Client: My target is small ribosomal subunit protein eS24 from the TACK group: MQVKIESTKDNPLLKRKEVEFTIIQGPKDKTPQRLEVKKALAIEMQVSDDVVMVKRLQTKTGTNIAKGIANVYQSVAQAKIVEPEYICKRNSTPEKAKEEATA

My starting design is a 90-residue minibinder: GRWERDFVRLVRRNLAFVRRLGGRYAEQRQIVEEILRLMRGGSERERRYNMDDFEEFMEVFLDRLLRRGRRDALRMLREFRRAMRRIMAQ

The two are predicted to dock like this:
């Protein structure tokens, strides 16, 4: 999976970077999953994956290309303050969701 | 302009409410304080973008307070929505 950052906009009010990105798959057939994209973006931007919230991910029909939008926050606390809960849930790993349920 | 004055007045009402919530919500208070600073400058386009972002934030914040049992957040959310509709129509 190759990640290309198409644009980045700083949002000083919400303390986040608003990112447009493209995913280019190799000859593999599988659709990129949201959590895989989240980790790849975190590596590309040199941040923890915990601060990356993938908001939209769409595959172009008939191609190995997907495009999307993500918010990259200054901290996990800031992300949880600003992001709607349904976005946070879509970006949670199975292990993290389990921890939150038992806490 | 008129919409900026109305919006700043609305933000100050929300700031007063957030201040009464205390230090647990200091980070949210800082966002509310920051929008006031941003409204003093920039272009009209930038101020409208910041208003839209603030609306998203404030809706989420007030809704969370309501779900956590803060009943006074219901009135604030209703008033915020009504005021934002009037401001955006300008």
């Amino acid at each position: 999976m190759q990640v290309k950052i198409e644009s980045t906009k700083d949002n000083p009010l919400l303390k986040r970077k608003e990112v447009e990105f493209t995913i280019i798959q190799g000859p593999k057939d599988k659709t990129p999953q949201r959590l895989e994209v989240k980790k790849a973006l975190a590596i590309e931007m040199q941040v923890s994956d915990d601060v990356v919230m993938v908001k939209r991910l769409q595959t172009k029909t008939g191609t190995n290309i997907a495009k999307g939008i993500a918010n990259v926050y200054q901290s996990v606390a800031q992300a949880k303050i600003v992001e709607p809960e349904y976005i946070c849930k879509r970006n949670s790993t199975p292990e993290k969701a389990k921890e939150e349920a038992t806490a | 302009g008129r919409w900026e004055r109305d919006f700043v007045r609305l933000v100050r009402r929300n700031l007063a409410f957030v201040r009464r919530l205390g230090g647990r919500y200091a980070e949210q208070r800082q966002i509310v304080e920051e929008i006031l600073r941003l409204m003093r400058g920039g272009s009209e386009r930038e101020r409208r973008y910041n208003m839209d972002d603030f609306e998203e934030f404030m809706e989420v914040f007030l809704d969370r307070l309501l779900r956590r049992g803060r009943r006074d957040a219901l009135r604030m959310l209703r008033e915020f929505r009504r005021a934002m509709r009037r401001i955006m129509a300008q």

Where do they meet?

Consultant: On binder helix 2, Ile31, Glu34, Ile35 and Leu38 surround target Leu13, while Glu27 and Gln28 rest against target Ile81. On helix 3, Asp53 and Phe57 touch target Leu14, Asp53 hydrogen-bonds to target Asn11, Glu56 pairs with target Lys55, and Arg64 hydrogen-bonds to the target backbone at Lys80, Ile81 and Glu83. All structures and binding outcomes here are computed, not measured.

Client: Does Glu34Asp + Phe54Tyr outperform the start?

Consultant: Yes, it is predicted to, and both changes carry forward. The shorter Asp34 only grazes target Leu13 and Lys15, and either ring at 54 just brushes that leucine. These contacts don't explain the gain.

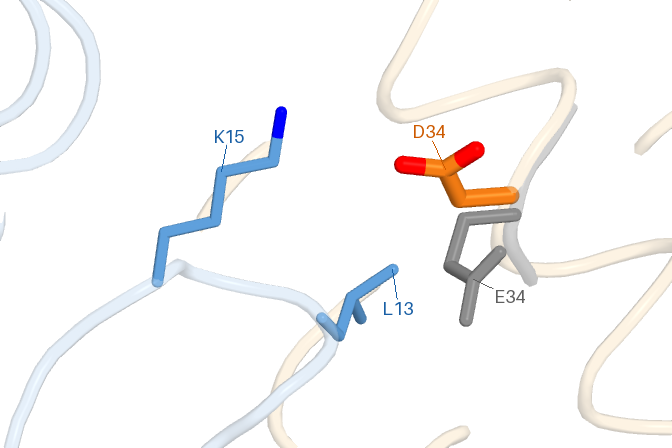
Glu34Asp beside target Leu13 and Lys15, with the old side chain gray, the new one orange and target residues blue. These views use one predicted model apiece and draw its polar contacts as dashes; the text goes by what most predictions agree on, which may be fewer bonds.

Client: Would Ile31Met + Asp53Gln + Val60Lys bind any differently from the best design so far?

Consultant: Yes, more weakly in the prediction. Met31 reaches more target residues and Gln53 still bonds to target Asn11, but Gln53 leaves target Leu14 and Lys60 loses valine's contact with target Pro84. Glu56 also loses its salt bridge, by now with target Arg16, and Arg64 some backbone bonds.

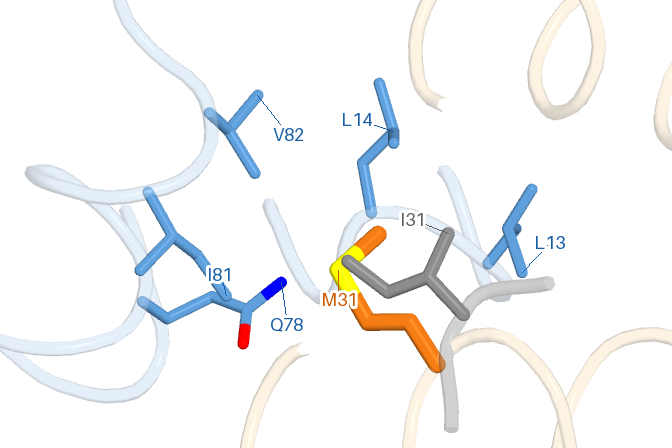
Ile31Met among target Leu13, Leu14, Ile81 and Val82.

Client: Would switching to Asp34Trp + Val60Tyr improve our hit?

Consultant: No, it's a large predicted setback, with no reliable placement on the target. The bulky rings may crowd target Leu13 and Pro84, but neither can be singled out.

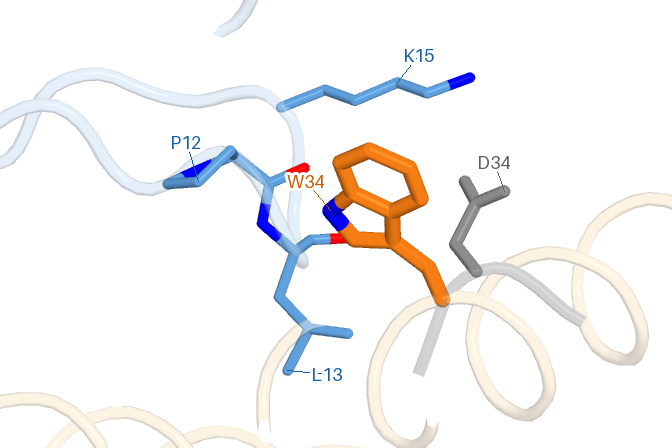
Asp34Trp near target Pro12, Leu13 and Lys15.

Client: True or false: Ile31Ser + Asp34Gln would cost some binding.

Consultant: True, predicted binding falls sharply, and no convincing complex forms. Small, polar serine probably cannot cover target Leu13 as Ile31 does, though Gln34 may contribute.

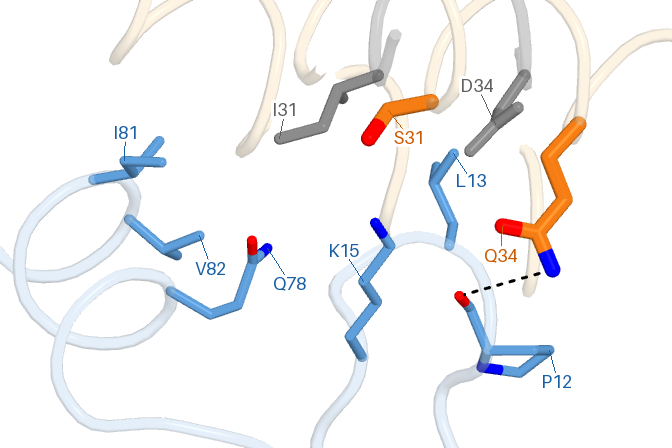
Ile31Ser + Asp34Gln around target Leu13, Lys15 and Ile81.

Client: What is the impact of Glu27Ala + Gln28Glu + Asp53Asn?

Consultant: Predicted binding strength increases, and all three changes stay. Ala27 and Glu28 lie against target Ile81. Asn53 keeps the bond to target Asn11 while shedding a negative charge near target Glu18, which may relieve repulsion. Tyr49 now engages target Lys9 and Glu18, and Tyr54 settles on target Leu13.

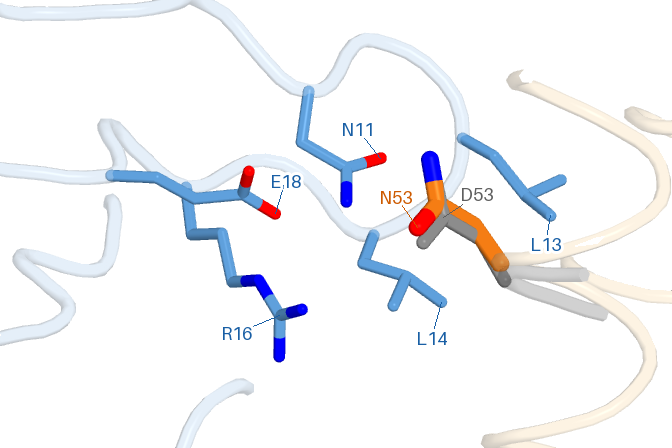
Asp53Asn beside target Asn11, Leu14 and Glu18.

Client: What would you expect from Asp34Thr + Glu56Ile?

Consultant: Expect weaker binding, likely. Thr34 gains contact with target Leu13, but the salt bridges from Asp34 to target Lys15 and Glu56 to target Arg16 disappear. The new packing apparently cannot make up for them.

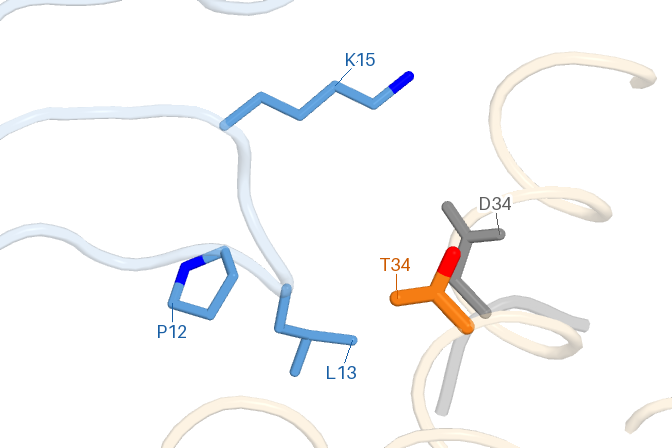
Asp34Thr near target Leu13 and Lys15.

Client: Does Ile31Tyr + Tyr49Ser + Glu56Tyr beat the best design so far?

Consultant: No, it is predicted to underperform badly, and its position is uncertain. This step replaces the partners of target Leu13, Lys9, Glu18 and Arg16 at once, so the cause is unresolved.

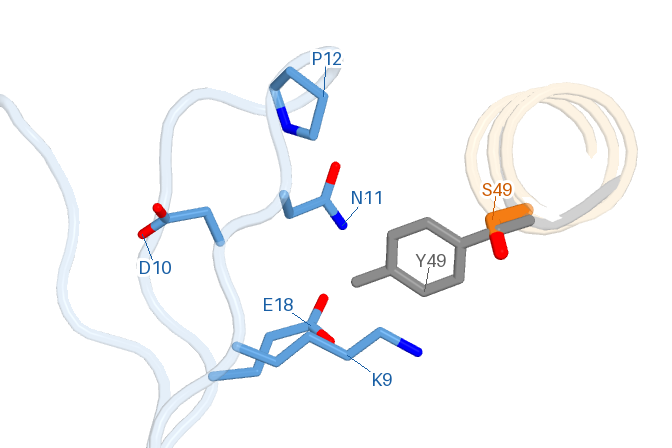
Tyr49Ser, laid onto the earlier design's pose, near target Lys9 and Glu18.

Client: Would Leu38Val + Phe57Tyr make any difference?

Consultant: Yes, modelled binding is much weaker. Tyr57 keeps target Leu14 and adds target Val82, but the shorter Val38 no longer reaches target Leu13, and Ile31 and Tyr54 slip off it too. Uncovering that leucine is a plausible cause.

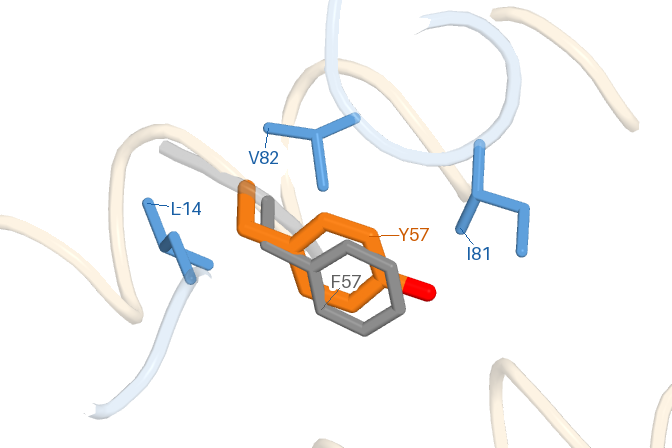
Phe57Tyr beside target Leu14, Ile81 and Val82.

Client: Would adopting Phe57Val + Arg64Phe be an improvement?

Consultant: No, a major setback is predicted. Val57 loses target Leu14, and phenylalanine cannot donate arginine's hydrogen bonds to the backbone of target Ile81 and Glu83. The binder shifts, and Asn53 lets go of target Asn11.

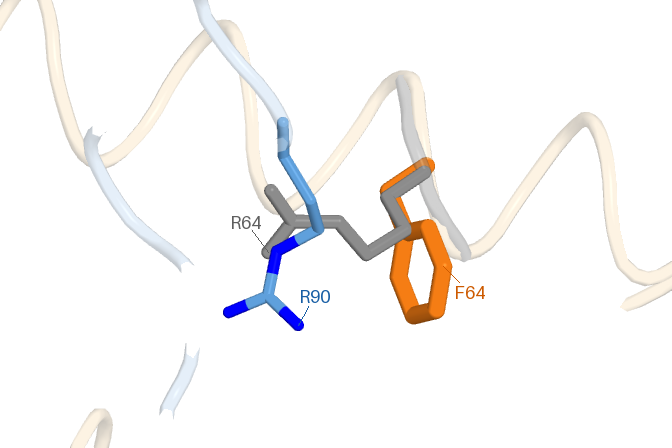
Arg64Phe near target Arg90, with the old binder laid onto the new pose.

Client: True or false: Leu38Ala + Tyr49Glu + Arg64Ser would sacrifice binding.

Consultant: True, according to the prediction. Glu49 forms a salt bridge with target Lys9, but Ala38 loses target Leu13 and Ser64 loses the backbone bonds, probably because both are too short.

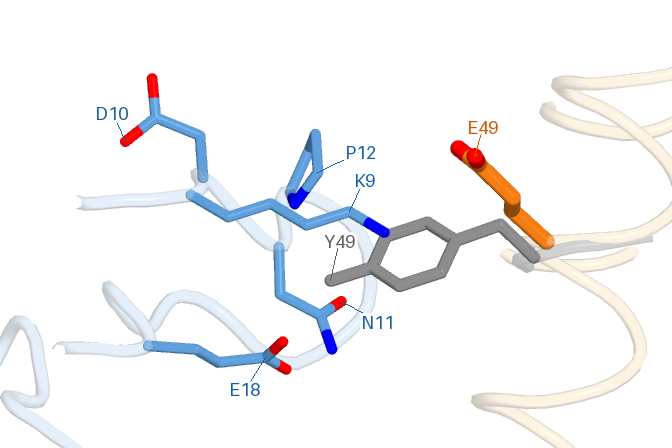
Tyr49Glu near target Lys9 and Glu18.

Client: How does Tyr54Met + Phe57Ile affect binding strength?

Consultant: Computed strength is essentially unaffected, so the best design so far stands. Met54 leaves target Leu13, and Ile57 trades target Leu14 for Val82. New contacts from Tyr49 to target Asn11 and Asn53 to target Leu13 may compensate.

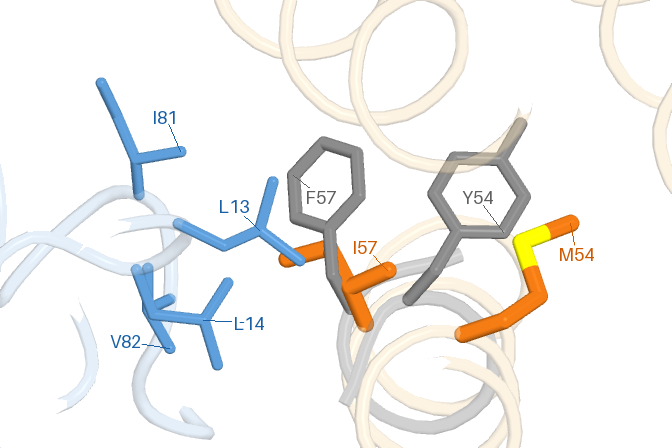
Tyr54Met + Phe57Ile around target Leu13, Leu14 and Val82.

Client: What should I expect from Tyr54Met + Glu56Gln?

Consultant: Expect weaker binding, probably. Met54 again leaves target Leu13, and neutral Gln56 only skims target Arg16. Since Met54 is tolerated in the previous step, the missing salt bridge is the likelier cause.

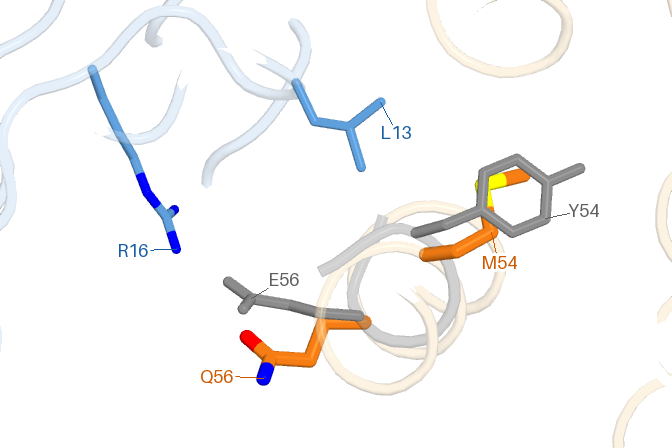
Tyr54Met + Glu56Gln beside target Leu13 and Arg16.

Client: Does Tyr49Thr + Asn53Ala outperform the best design so far?

Consultant: Yes, in the prediction, and both changes are kept. Thr49 gives up the bond to target Glu18 and most contact with target Lys9. Ala53 loses the bond to target Asn11 but nestles against target Leu13 and Leu14. Close nonpolar packing may be worth more here than hydrogen bonds that water can also supply.

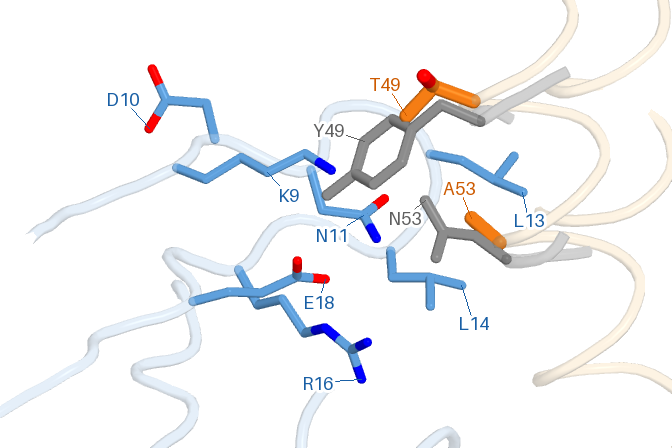
Tyr49Thr + Asn53Ala along target Lys9, Asn11, Leu13 and Leu14.

Client: Would Asn50Ile + Glu56Arg + Arg64His bind differently?

Consultant: Yes, far more weakly as modelled, with no dependable bound arrangement. Arg56 would bring a positive charge toward target Arg16, and His64 may not reach the target backbone as arginine does.

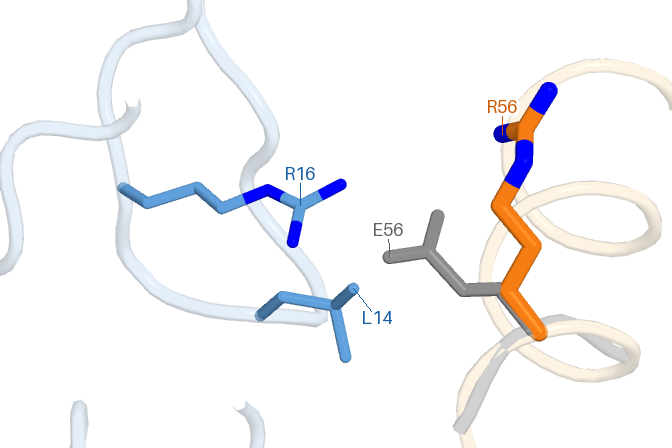
Glu56Arg, laid onto the earlier design's pose, near target Leu14 and Arg16.

Client: Would moving to Glu28Lys + Glu56Lys + Arg67Gln improve our hit?

Consultant: No, the predicted setback is large. Lys28 adds a backbone bond to target Ile81, and position 67 has no lasting contact either way. Lys56 turns the salt bridge with target Arg16 into a meeting of like charges, the likeliest explanation.

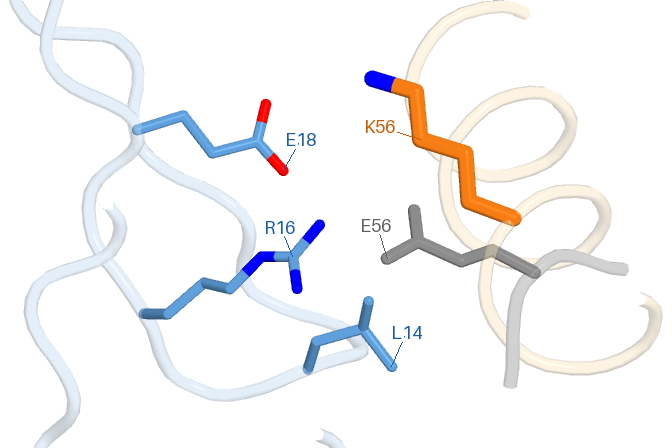
Glu56Lys beside target Leu14, Arg16 and Glu18.

Client: True or false: Glu28Ile + Ile31Met + Tyr54Arg would cost binding.

Consultant: True, the computed loss is severe, and the binder finds no clear placement. Charged Arg54 may suit target Leu13 poorly, though Met31 also appears in an earlier weaker variant.

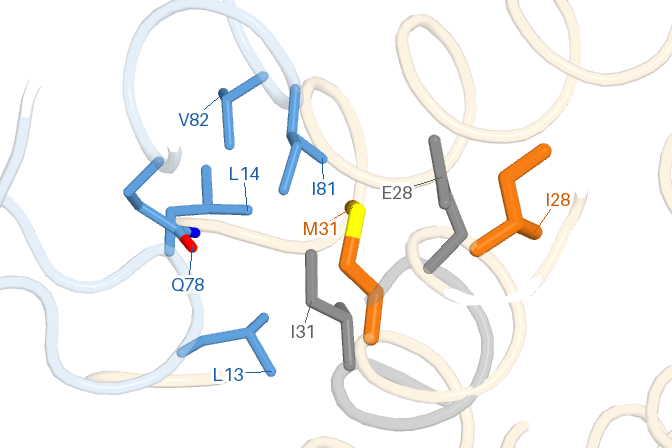
Glu28Ile + Ile31Met near target Leu13, Ile81 and Val82.

Client: What is the impact of Thr49Glu + Asn50Leu?

Consultant: Predicted binding is about the same, and neither change is kept. Glu49 pairs with target Lys9, perhaps offset by Ala53 slipping off target Leu13. Leu50, like asparagine, hardly reaches target Pro12 and Leu13.

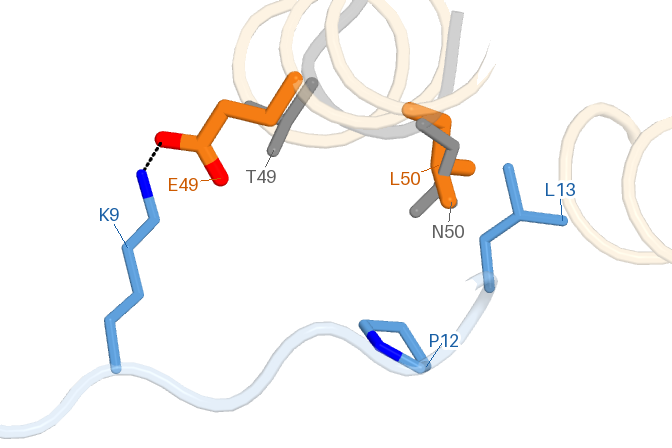
Thr49Glu + Asn50Leu beside target Lys9, Pro12 and Leu13.

Client: What would you expect from Tyr54Phe + Glu56Pro + Phe57Tyr?

Consultant: Expect much weaker binding. Phe54 keeps target Leu13 and Tyr57 meets target Leu14 and Val82, but Ala53 loses both target leucines. Pro56 removes the salt bridge to target Arg16 and may distort helix 3.

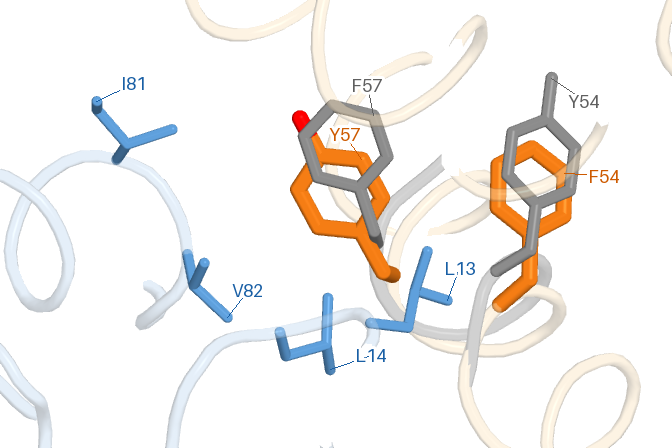
Tyr54Phe + Phe57Tyr around target Leu13, Leu14 and Val82.

Client: Which design ranks best overall?

Consultant: The one with Glu27Ala + Gln28Glu + Glu34Asp + Tyr49Thr + Asp53Ala + Phe54Tyr. It is predicted to bind far better than the start, with a confidently modelled interface. Its sequence is: GRWERDFVRLVRRNLAFVRRLGGRYAAERQIVEDILRLMRGGSERERRTNMDAYEEFMEVFLDRLLRRGRRDALRMLREFRRAMRRIMAQ

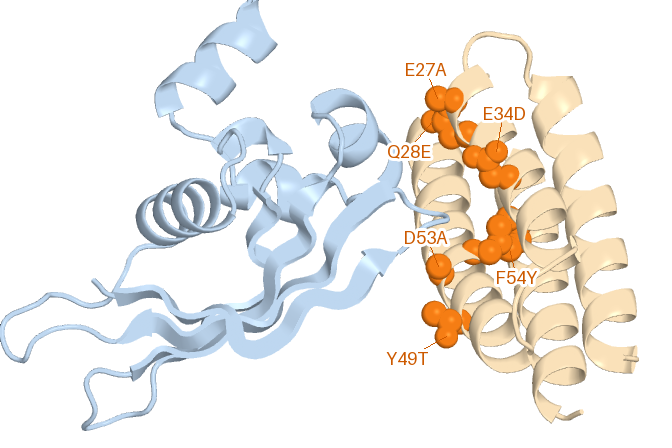
The final complex, with the target pale blue, the binder pale orange and side chains that differ from the start as orange spheres.

Client: So what does this target want from a binder?

Consultant: The predictions favor a hydrophobic pocket for target Leu13, built from binder Ile31, Ile35, Leu38 and Tyr54, with a small Ala53 that also touches target Leu14. Alongside it, Ala27 and Glu28 cover target Ile81, and Val60 meets target Pro84. They also favor two polar anchors: a negative Glu56 facing target Arg16, and a long hydrogen-bond donor, Arg64, reaching the backbone of target Ile81 and Glu83.

Every variant replacing Ile31, Leu38, Glu56, Val60 or Arg64 ranks lower, although always with other changes present. The predictions argue especially against positive charge at 56, shorter side chains at 38 or 64, and tyrosine in place of Phe57. Binder position 49 looks more forgiving, but a salt bridge from there to target Lys9 brings no evident gain.